# Shaping a minibinder against a HicA family toxin

A histidine on one strand of the target, a type II toxin-antitoxin HicA family toxin from Hyphomicrobiales, offers a hydrogen-bonding partner at a site that also includes a methionine-bearing helix. The binder is a helical miniprotein of 66 residues.

Target sequence: MAGKVPLLEQMRRNPRADWTIDDIARLCTEHQIELETPSRGSHYKAISPHIAGHLTIPAARPIKTPYIRSLVMMIDVHLELRRQASLGD

Starting binder: MSEYERLNILFGRKAKEAAKELGVDDKDEISLMADVYHIHYLKYSSKGTSLEEIIKMGTEFIKWFY

Structure prediction before any mutation:
């Protein structure tokens, strides 16, 4: 029977939905991704300790689909790299 | 120069090429395109996928946006 669908999977399955910056913030918090708020303007930065660089997300309502798809992919990579780091223990 | 810096230069160039083909001149969108190539590299390079194929996959991902 249908259970809870993780937010990451919801965004993966339907990146064109009405996703907001609050949804992005929840997703980032769930996966230990830092979401740096802009001092000016509307450009947030998603930052993983396991990935060099960052993903810039211009806030809008809804968040434009390319950024949702890119964030999902970034988090997939982040989770894979975190798993690899833990295996090196 | 680090491998990340070398790849960043390459992916920046490929992003500008893709943006030109698509008629995109917005710096934020071009920056996202470069990030897409880098993320594809991180995901697929350890799986034996060639750099050429990774770039092709990133370009197809970008074209889906536009």
């Amino acid at each position: 029977m249908a259970g809870k669908v993780p937010l990451l999977e919801q965004m993966r399955r339907n990146p064109r939905a009405d996703w907001t910056i609050d949804d992005i913030a929840r997703l980032c918090t769930e996966h230990q991704i830092e979401l740096e708020t802009p001092s000016r303007g509307s450009h947030y930065k998603a930052i993983s300790p396991h990935i060099a660089g960052h993903l810039t997300i211009p806030a809008a309502r809804p968040i434009k689909t390319p950024y949702i798809r890119s964030l999902v992919m970034m988090i997939d990579v982040h989770l894979e790299l975190r798993r690899q780091a833990s295996l090196g223990d | 120069m680090s491998e990340y810096e070398r790849l960043n230069i390459l992916f920046g160039r490929k992003a500008k090429e893709a943006a030109k083909e698509l008629g995109v001149d917005d710096k934020d969108e071009i920056s996202l395109m470069a990030d897409v190539y880098h993320i594809h590299y991180l995901k697929y390079s350890s799986k034996g996928t060639s750099l050429e194929e990774i770039i092709k996959m990133g370009t197809e991902f970008i074209k889906w946006f536009y």

All structures and binding outcomes here are computational estimates, and none has been measured. Each design adds substitutions to the best design so far, initially the starting binder.

## The second helix and its surroundings

The first design combines L32E and L42P. Binder Leu32 rests against target Pro66 and Tyr67, and binder Leu42 against target Ile51. The pair is predicted to impair binding, and no reliable bound arrangement emerges. A charge in a nonpolar contact and a proline within a helix could each be responsible.

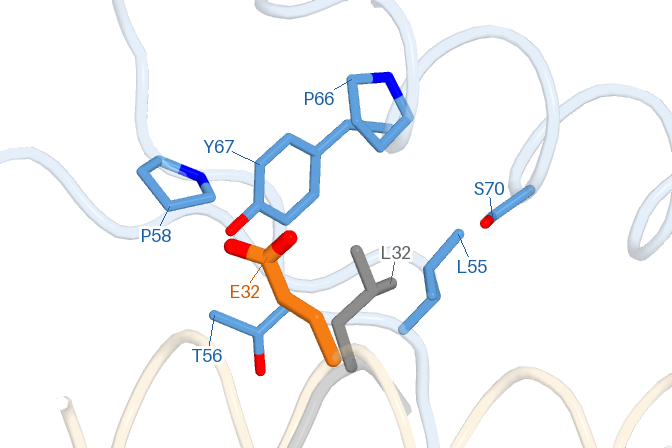
L32E is laid onto the earlier pose near target Pro66 and Tyr67, with the old side chain gray, the new one orange and target residues blue. The close-ups each come from a single predicted structure, whose polar contacts are dashed; a bond that most other predictions lack is treated as absent in the text.

Y4L replaces a tyrosine that grazes target Ala52, while D28M replaces an aspartate hydrogen-bonded to target His43. Predicted affinity decreases, and the binder's placement becomes uncertain, plausibly because methionine cannot reproduce that bond.

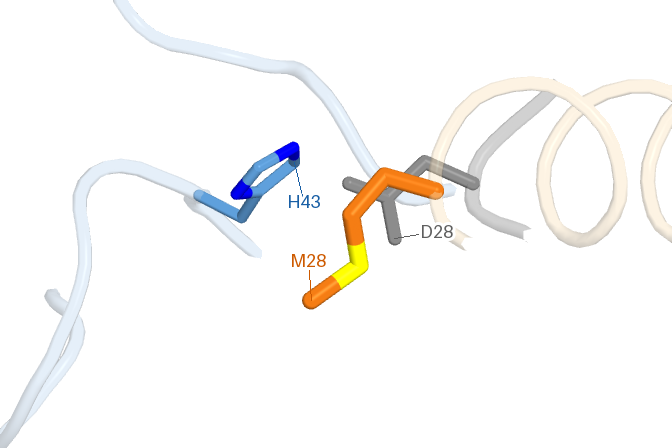
D28M is shown beside target His43.

L32K and V36K put lysines at the contact with target Pro66 and Tyr67 and at a valine that brushes target Ser70. The modelled interface deteriorates, leaving no dependable pose. Partly burying the new charges may be too costly.

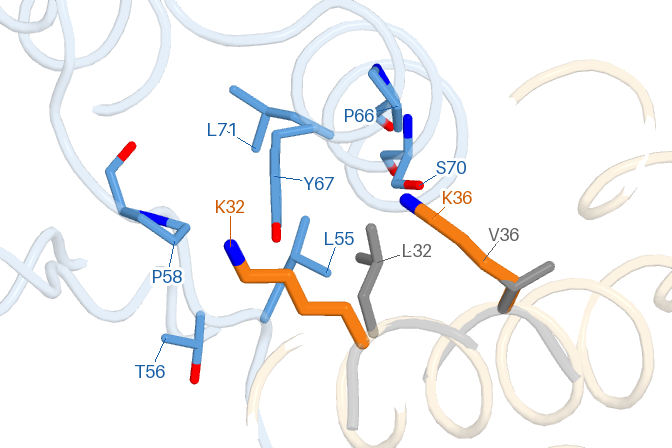
L32K and V36K are overlaid on the earlier pose near target Pro66, Tyr67 and Ser70.

L32R alone changes the leucine facing target Pro66 and Tyr67. It is expected to hurt. Its contacts cannot be assigned, but this single substitution suggests that the patch prefers an uncharged partner.

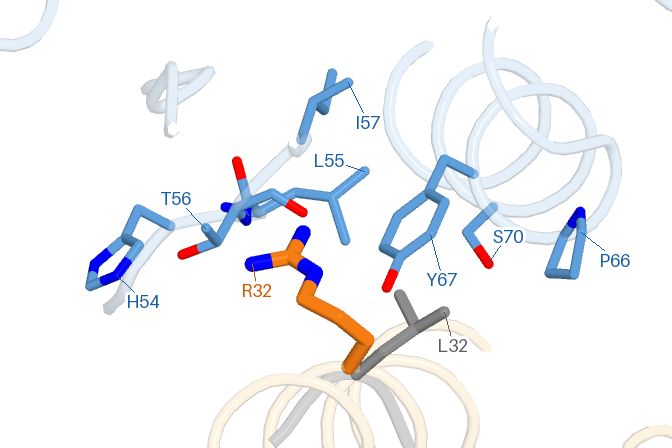
L32R is placed on the earlier pose beside target Leu55, Pro66 and Tyr67.

D28N turns the aspartate bonded to target His43 into its neutral amide. Predicted affinity falls, and the pose is unresolved. Since the size hardly changes, the carboxylate itself probably matters.

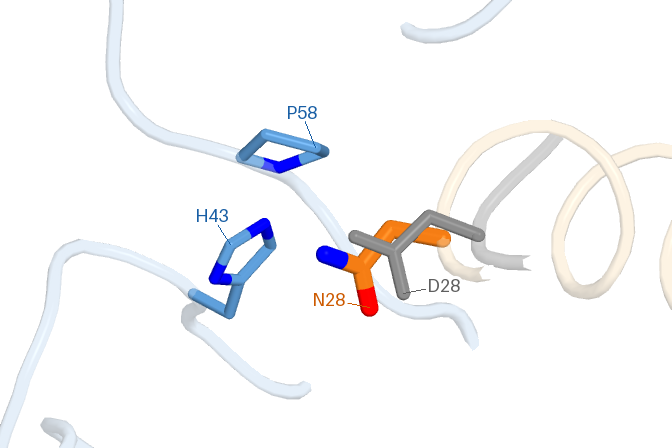
D28N appears with target His43 and Pro58.

E29K reverses the charge of a glutamate in light contact with target Tyr67. The substitution is predicted to impair binding and yields no clear pose. So faint an original contact does not explain the result.

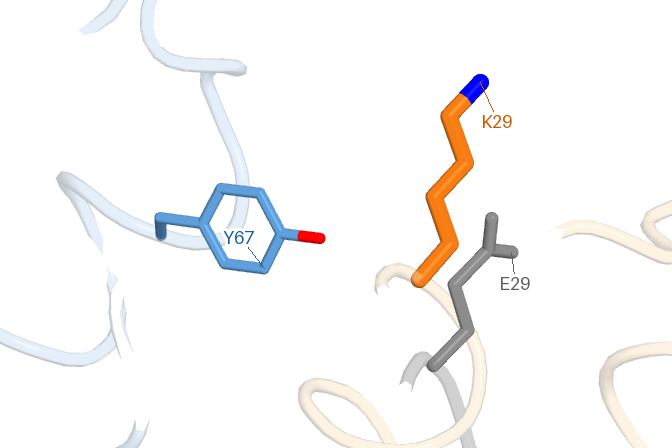
E29K is drawn next to target Tyr67.

I39R replaces an isoleucine lying against target Met73 and Met74, and Y44E a tyrosine that skims Met73. The modelled interface worsens, with no settled placement. Arginine is probably a poor partner for the methionines, although the glutamate may contribute.

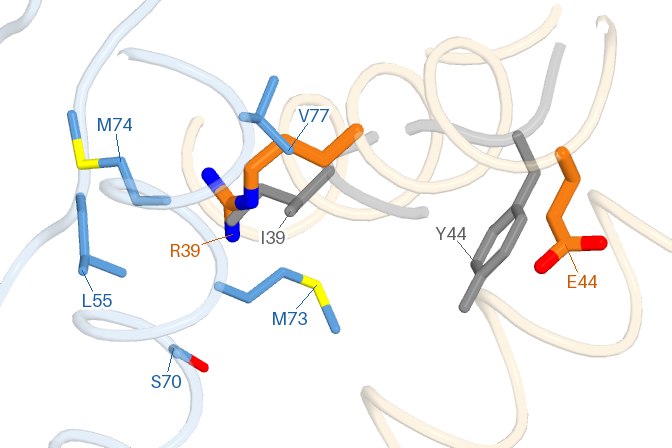
I39R and Y44E are shown with target Met73, Met74 and Val77.

L32K returns at target Pro66 and Tyr67, now with K43E, which replaces a lysine lying along target Met73 and Val77. Together they are expected to hurt. The pose is again uncertain, as with every charged residue tried at binder position 32.

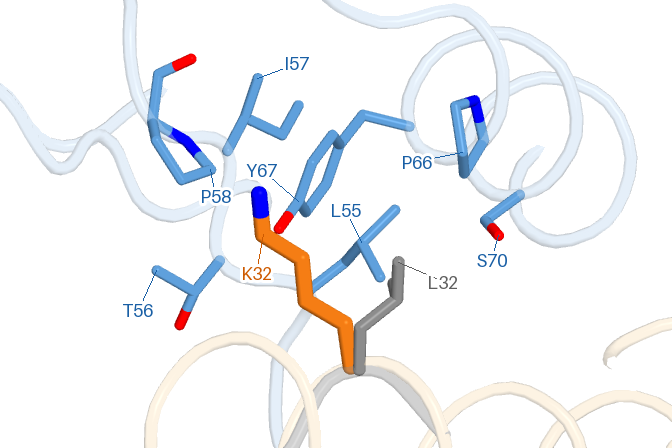
L32K is superimposed on the earlier pose near target Pro66 and Tyr67.

## Around target Ala52 and Leu55

Still on the starting binder, Y4V shortens the tyrosine that grazes target Ala52. Predicted affinity is essentially unchanged, and the substitution is not kept. Valine makes no lasting contact, suggesting that the ring contributes little here.

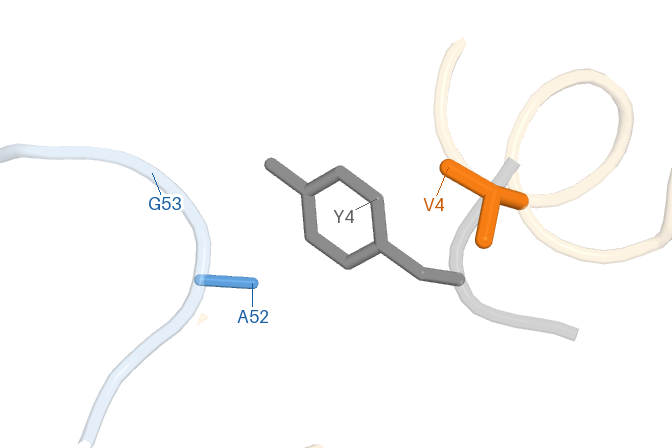
Y4V appears beside target Ala52 and Gly53.

D35F exchanges an aspartate lying against target Leu55 for phenylalanine. Predicted affinity increases greatly, making this the best design so far. The ring keeps that contact and also reaches target His54 and Met74. It probably buries nonpolar surface while removing the cost of holding a charge against leucine.

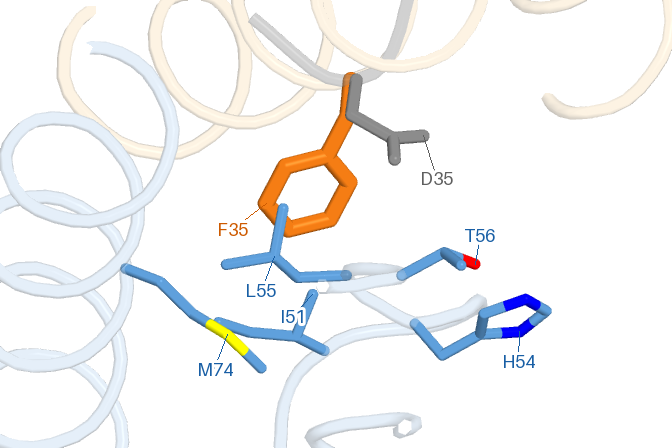
D35F is shown among target Ile51, His54, Leu55 and Met74.

With Phe35 in place, L32M alters the leucine on target Pro66 and Tyr67, and Y66I alters the binder's last residue, which has no stable contact. The modelled interface improves, and both are carried forward. Binder Met32 adds target Leu55 and Ser70, while binder Ile66 still lacks a steady partner. Backbone hydrogen bonds link binder Glu29 to target Tyr67 and binder Phe61 to target Arg69, although binder Lys43 leaves target Val77. Flexible, uncharged methionine may fit the patch better, but neither substitution is tested alone.

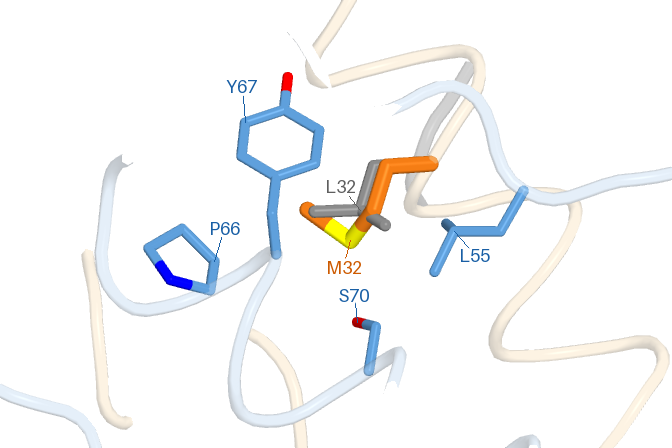
L32M is drawn with target Leu55, Pro66, Tyr67 and Ser70.

## The target's helix and strands

Y4T replaces a tyrosine now resting on target Ala52, and F61H a phenylalanine covering target Arg69, Ser70 and Met73. The pair is predicted to impair binding severely. Binder Thr4 loses contact, and binder His61 hydrogen-bonds to Ser70 but leaves Met73. Backbone hydrogen bonds from binder Asp28 and Glu29 to target Tyr67 also vanish, so a wider shift may be responsible.

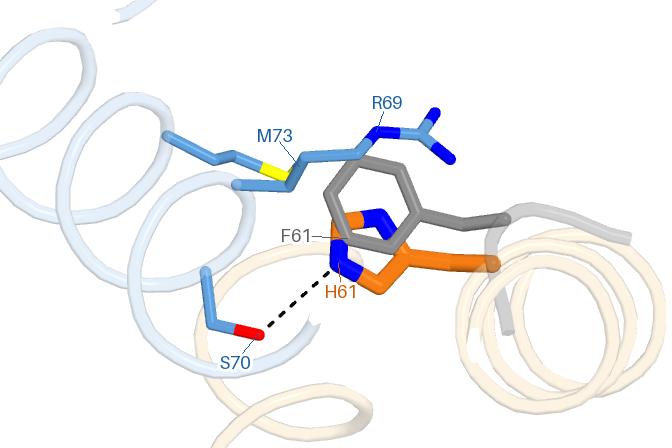
F61H appears with target Arg69, Ser70 and Met73.

D28G removes the side chain of an aspartate that now touches target Pro58 and bonds to target His43 and, through backbone, Tyr67. Predicted affinity decreases. Glycine merely brushes Tyr67, and binder Met32 loses target Pro66, suggesting that the aspartate also helps position nearby residues.

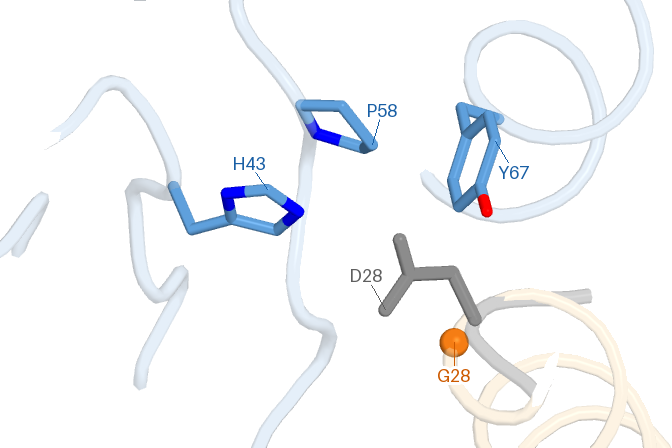
D28G is shown near target His43, Pro58 and Tyr67.

H40F changes a histidine on target Met73, and W64S a tryptophan against target Arg16 and Arg69. The modelled interface deteriorates. Binder Phe40 keeps Met73, whereas binder Ser64 offers only a hydrogen bond to Arg69, and binder Phe61 loses its backbone bond there. Lost aromatic packing against the arginines is a plausible cause.

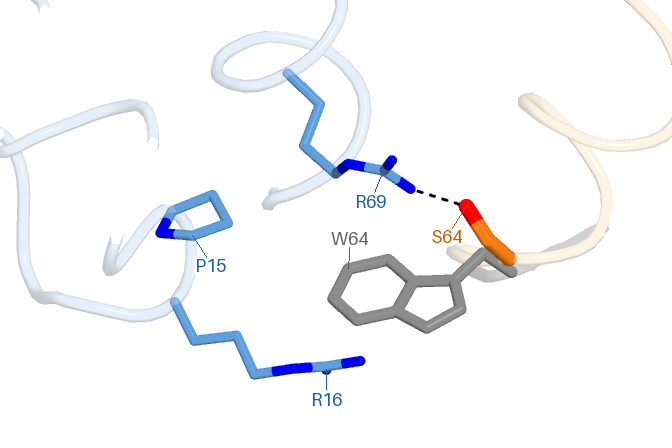
W64S is drawn beside target Pro15, Arg16 and Arg69.

F35W enlarges the ring seated among target Ile51, His54, Leu55 and Met74. Predicted affinity drops sharply. Tryptophan touches the same residues, so the contacts do not explain the loss, though its bulk or polar ring nitrogen may fit poorly.

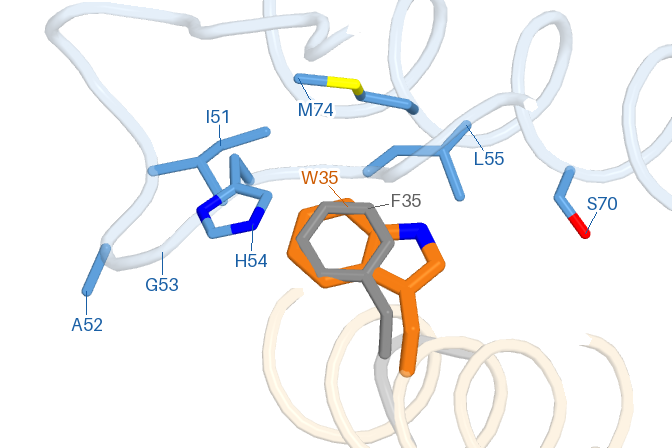
F35W appears among target Ile51, His54, Leu55 and Met74.

D28L and E29R replace the acids that respectively hydrogen-bond to target His43 and form a salt bridge with target Lys64. This design is expected to hurt binding badly, and it has no trustworthy pose. Both polar links are probably lost, since leucine's side chain cannot hydrogen-bond and arginine would repel lysine.

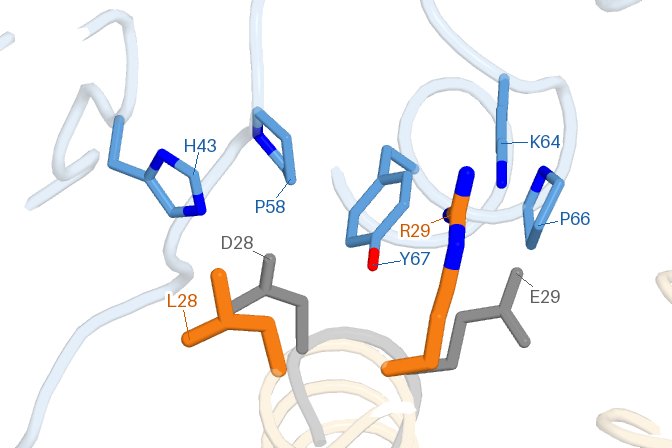
D28L and E29R are laid onto the earlier pose near target His43, Lys64 and Tyr67.

## Around target Ile51 and Met73

L42A trims a leucine touching target Ile51 and Val77, and F61A removes the ring over target Arg69, Ser70 and Met73. The pair is predicted to improve binding, and both are kept. The alanines retain Ile51 and Met73, respectively. Binder Phe35 gains target Gly53, and binder Ile39 and Lys43 gain target Val77, while binder Phe65 leaves target Pro66. Smaller side chains may let the helices settle more favorably, though their separate effects are unknown.

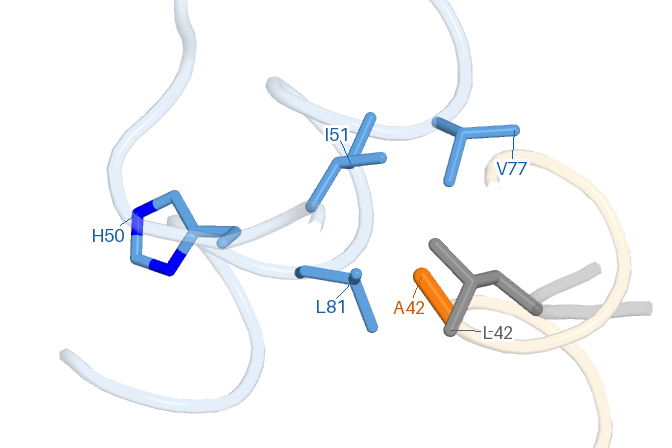
L42A is shown with target His50, Ile51, Val77 and Leu81.

L7I changes a leucine with no steady target partner, and H40F again replaces the histidine on target Met73. Predicted affinity stays about level, and neither is kept. Binder Ile7 stays out of contact and binder Phe40 still touches Met73, suggesting that either ring serves and that W64S drove the earlier decline.

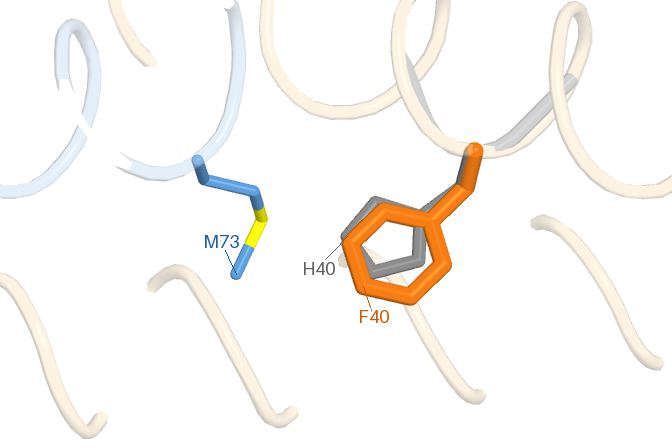
H40F is drawn beside target Met73.

## The whole interface

The best design overall carries L32M, D35F, L42A, F61A and Y66I, and is predicted to bind far better than the start.

Final sequence: MSEYERLNILFGRKAKEAAKELGVDDKDEISMMAFVYHIHYAKYSSKGTSLEEIIKMGTEAIKWFI

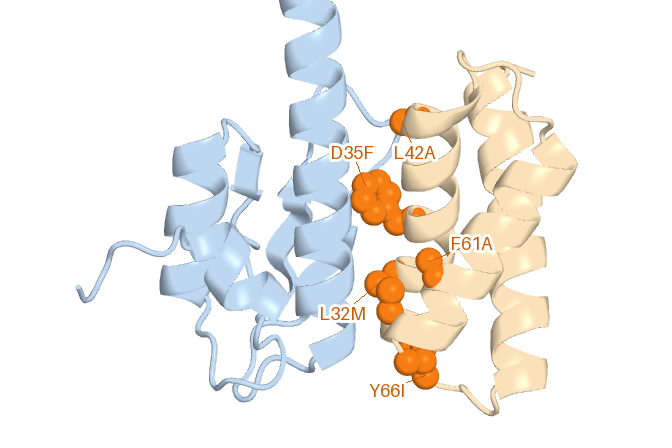
The final complex shows the target in pale blue and the binder in pale orange, with side chains that differ from the start as orange spheres.

The predictions favor a nonpolar core on the binder's second helix: Phe35 against target Ile51, His54, Leu55 and Met74, binder Met32 against target Pro66 and Tyr67, and binder Ile39 against target Met73, Met74 and Val77. Polar contacts flank this core. Binder Asp28 bonds to target His43, binder Glu29 meets target Tyr67, and binder Lys43 and Lys47 form salt bridges with target Glu80. The binder's aromatic Trp64 and Phe65 cover target Arg69, and alanines at binder positions 42 and 61 are favored as a pair.

In the binder, the predictions disfavor charge at position 32, aspartate or tryptophan at 35, replacement of Asp28 and a positive residue at 29. Arginine at 39, proline at 42, histidine at 61 and serine at 64 also look unfavorable, though each appears only alongside another substitution.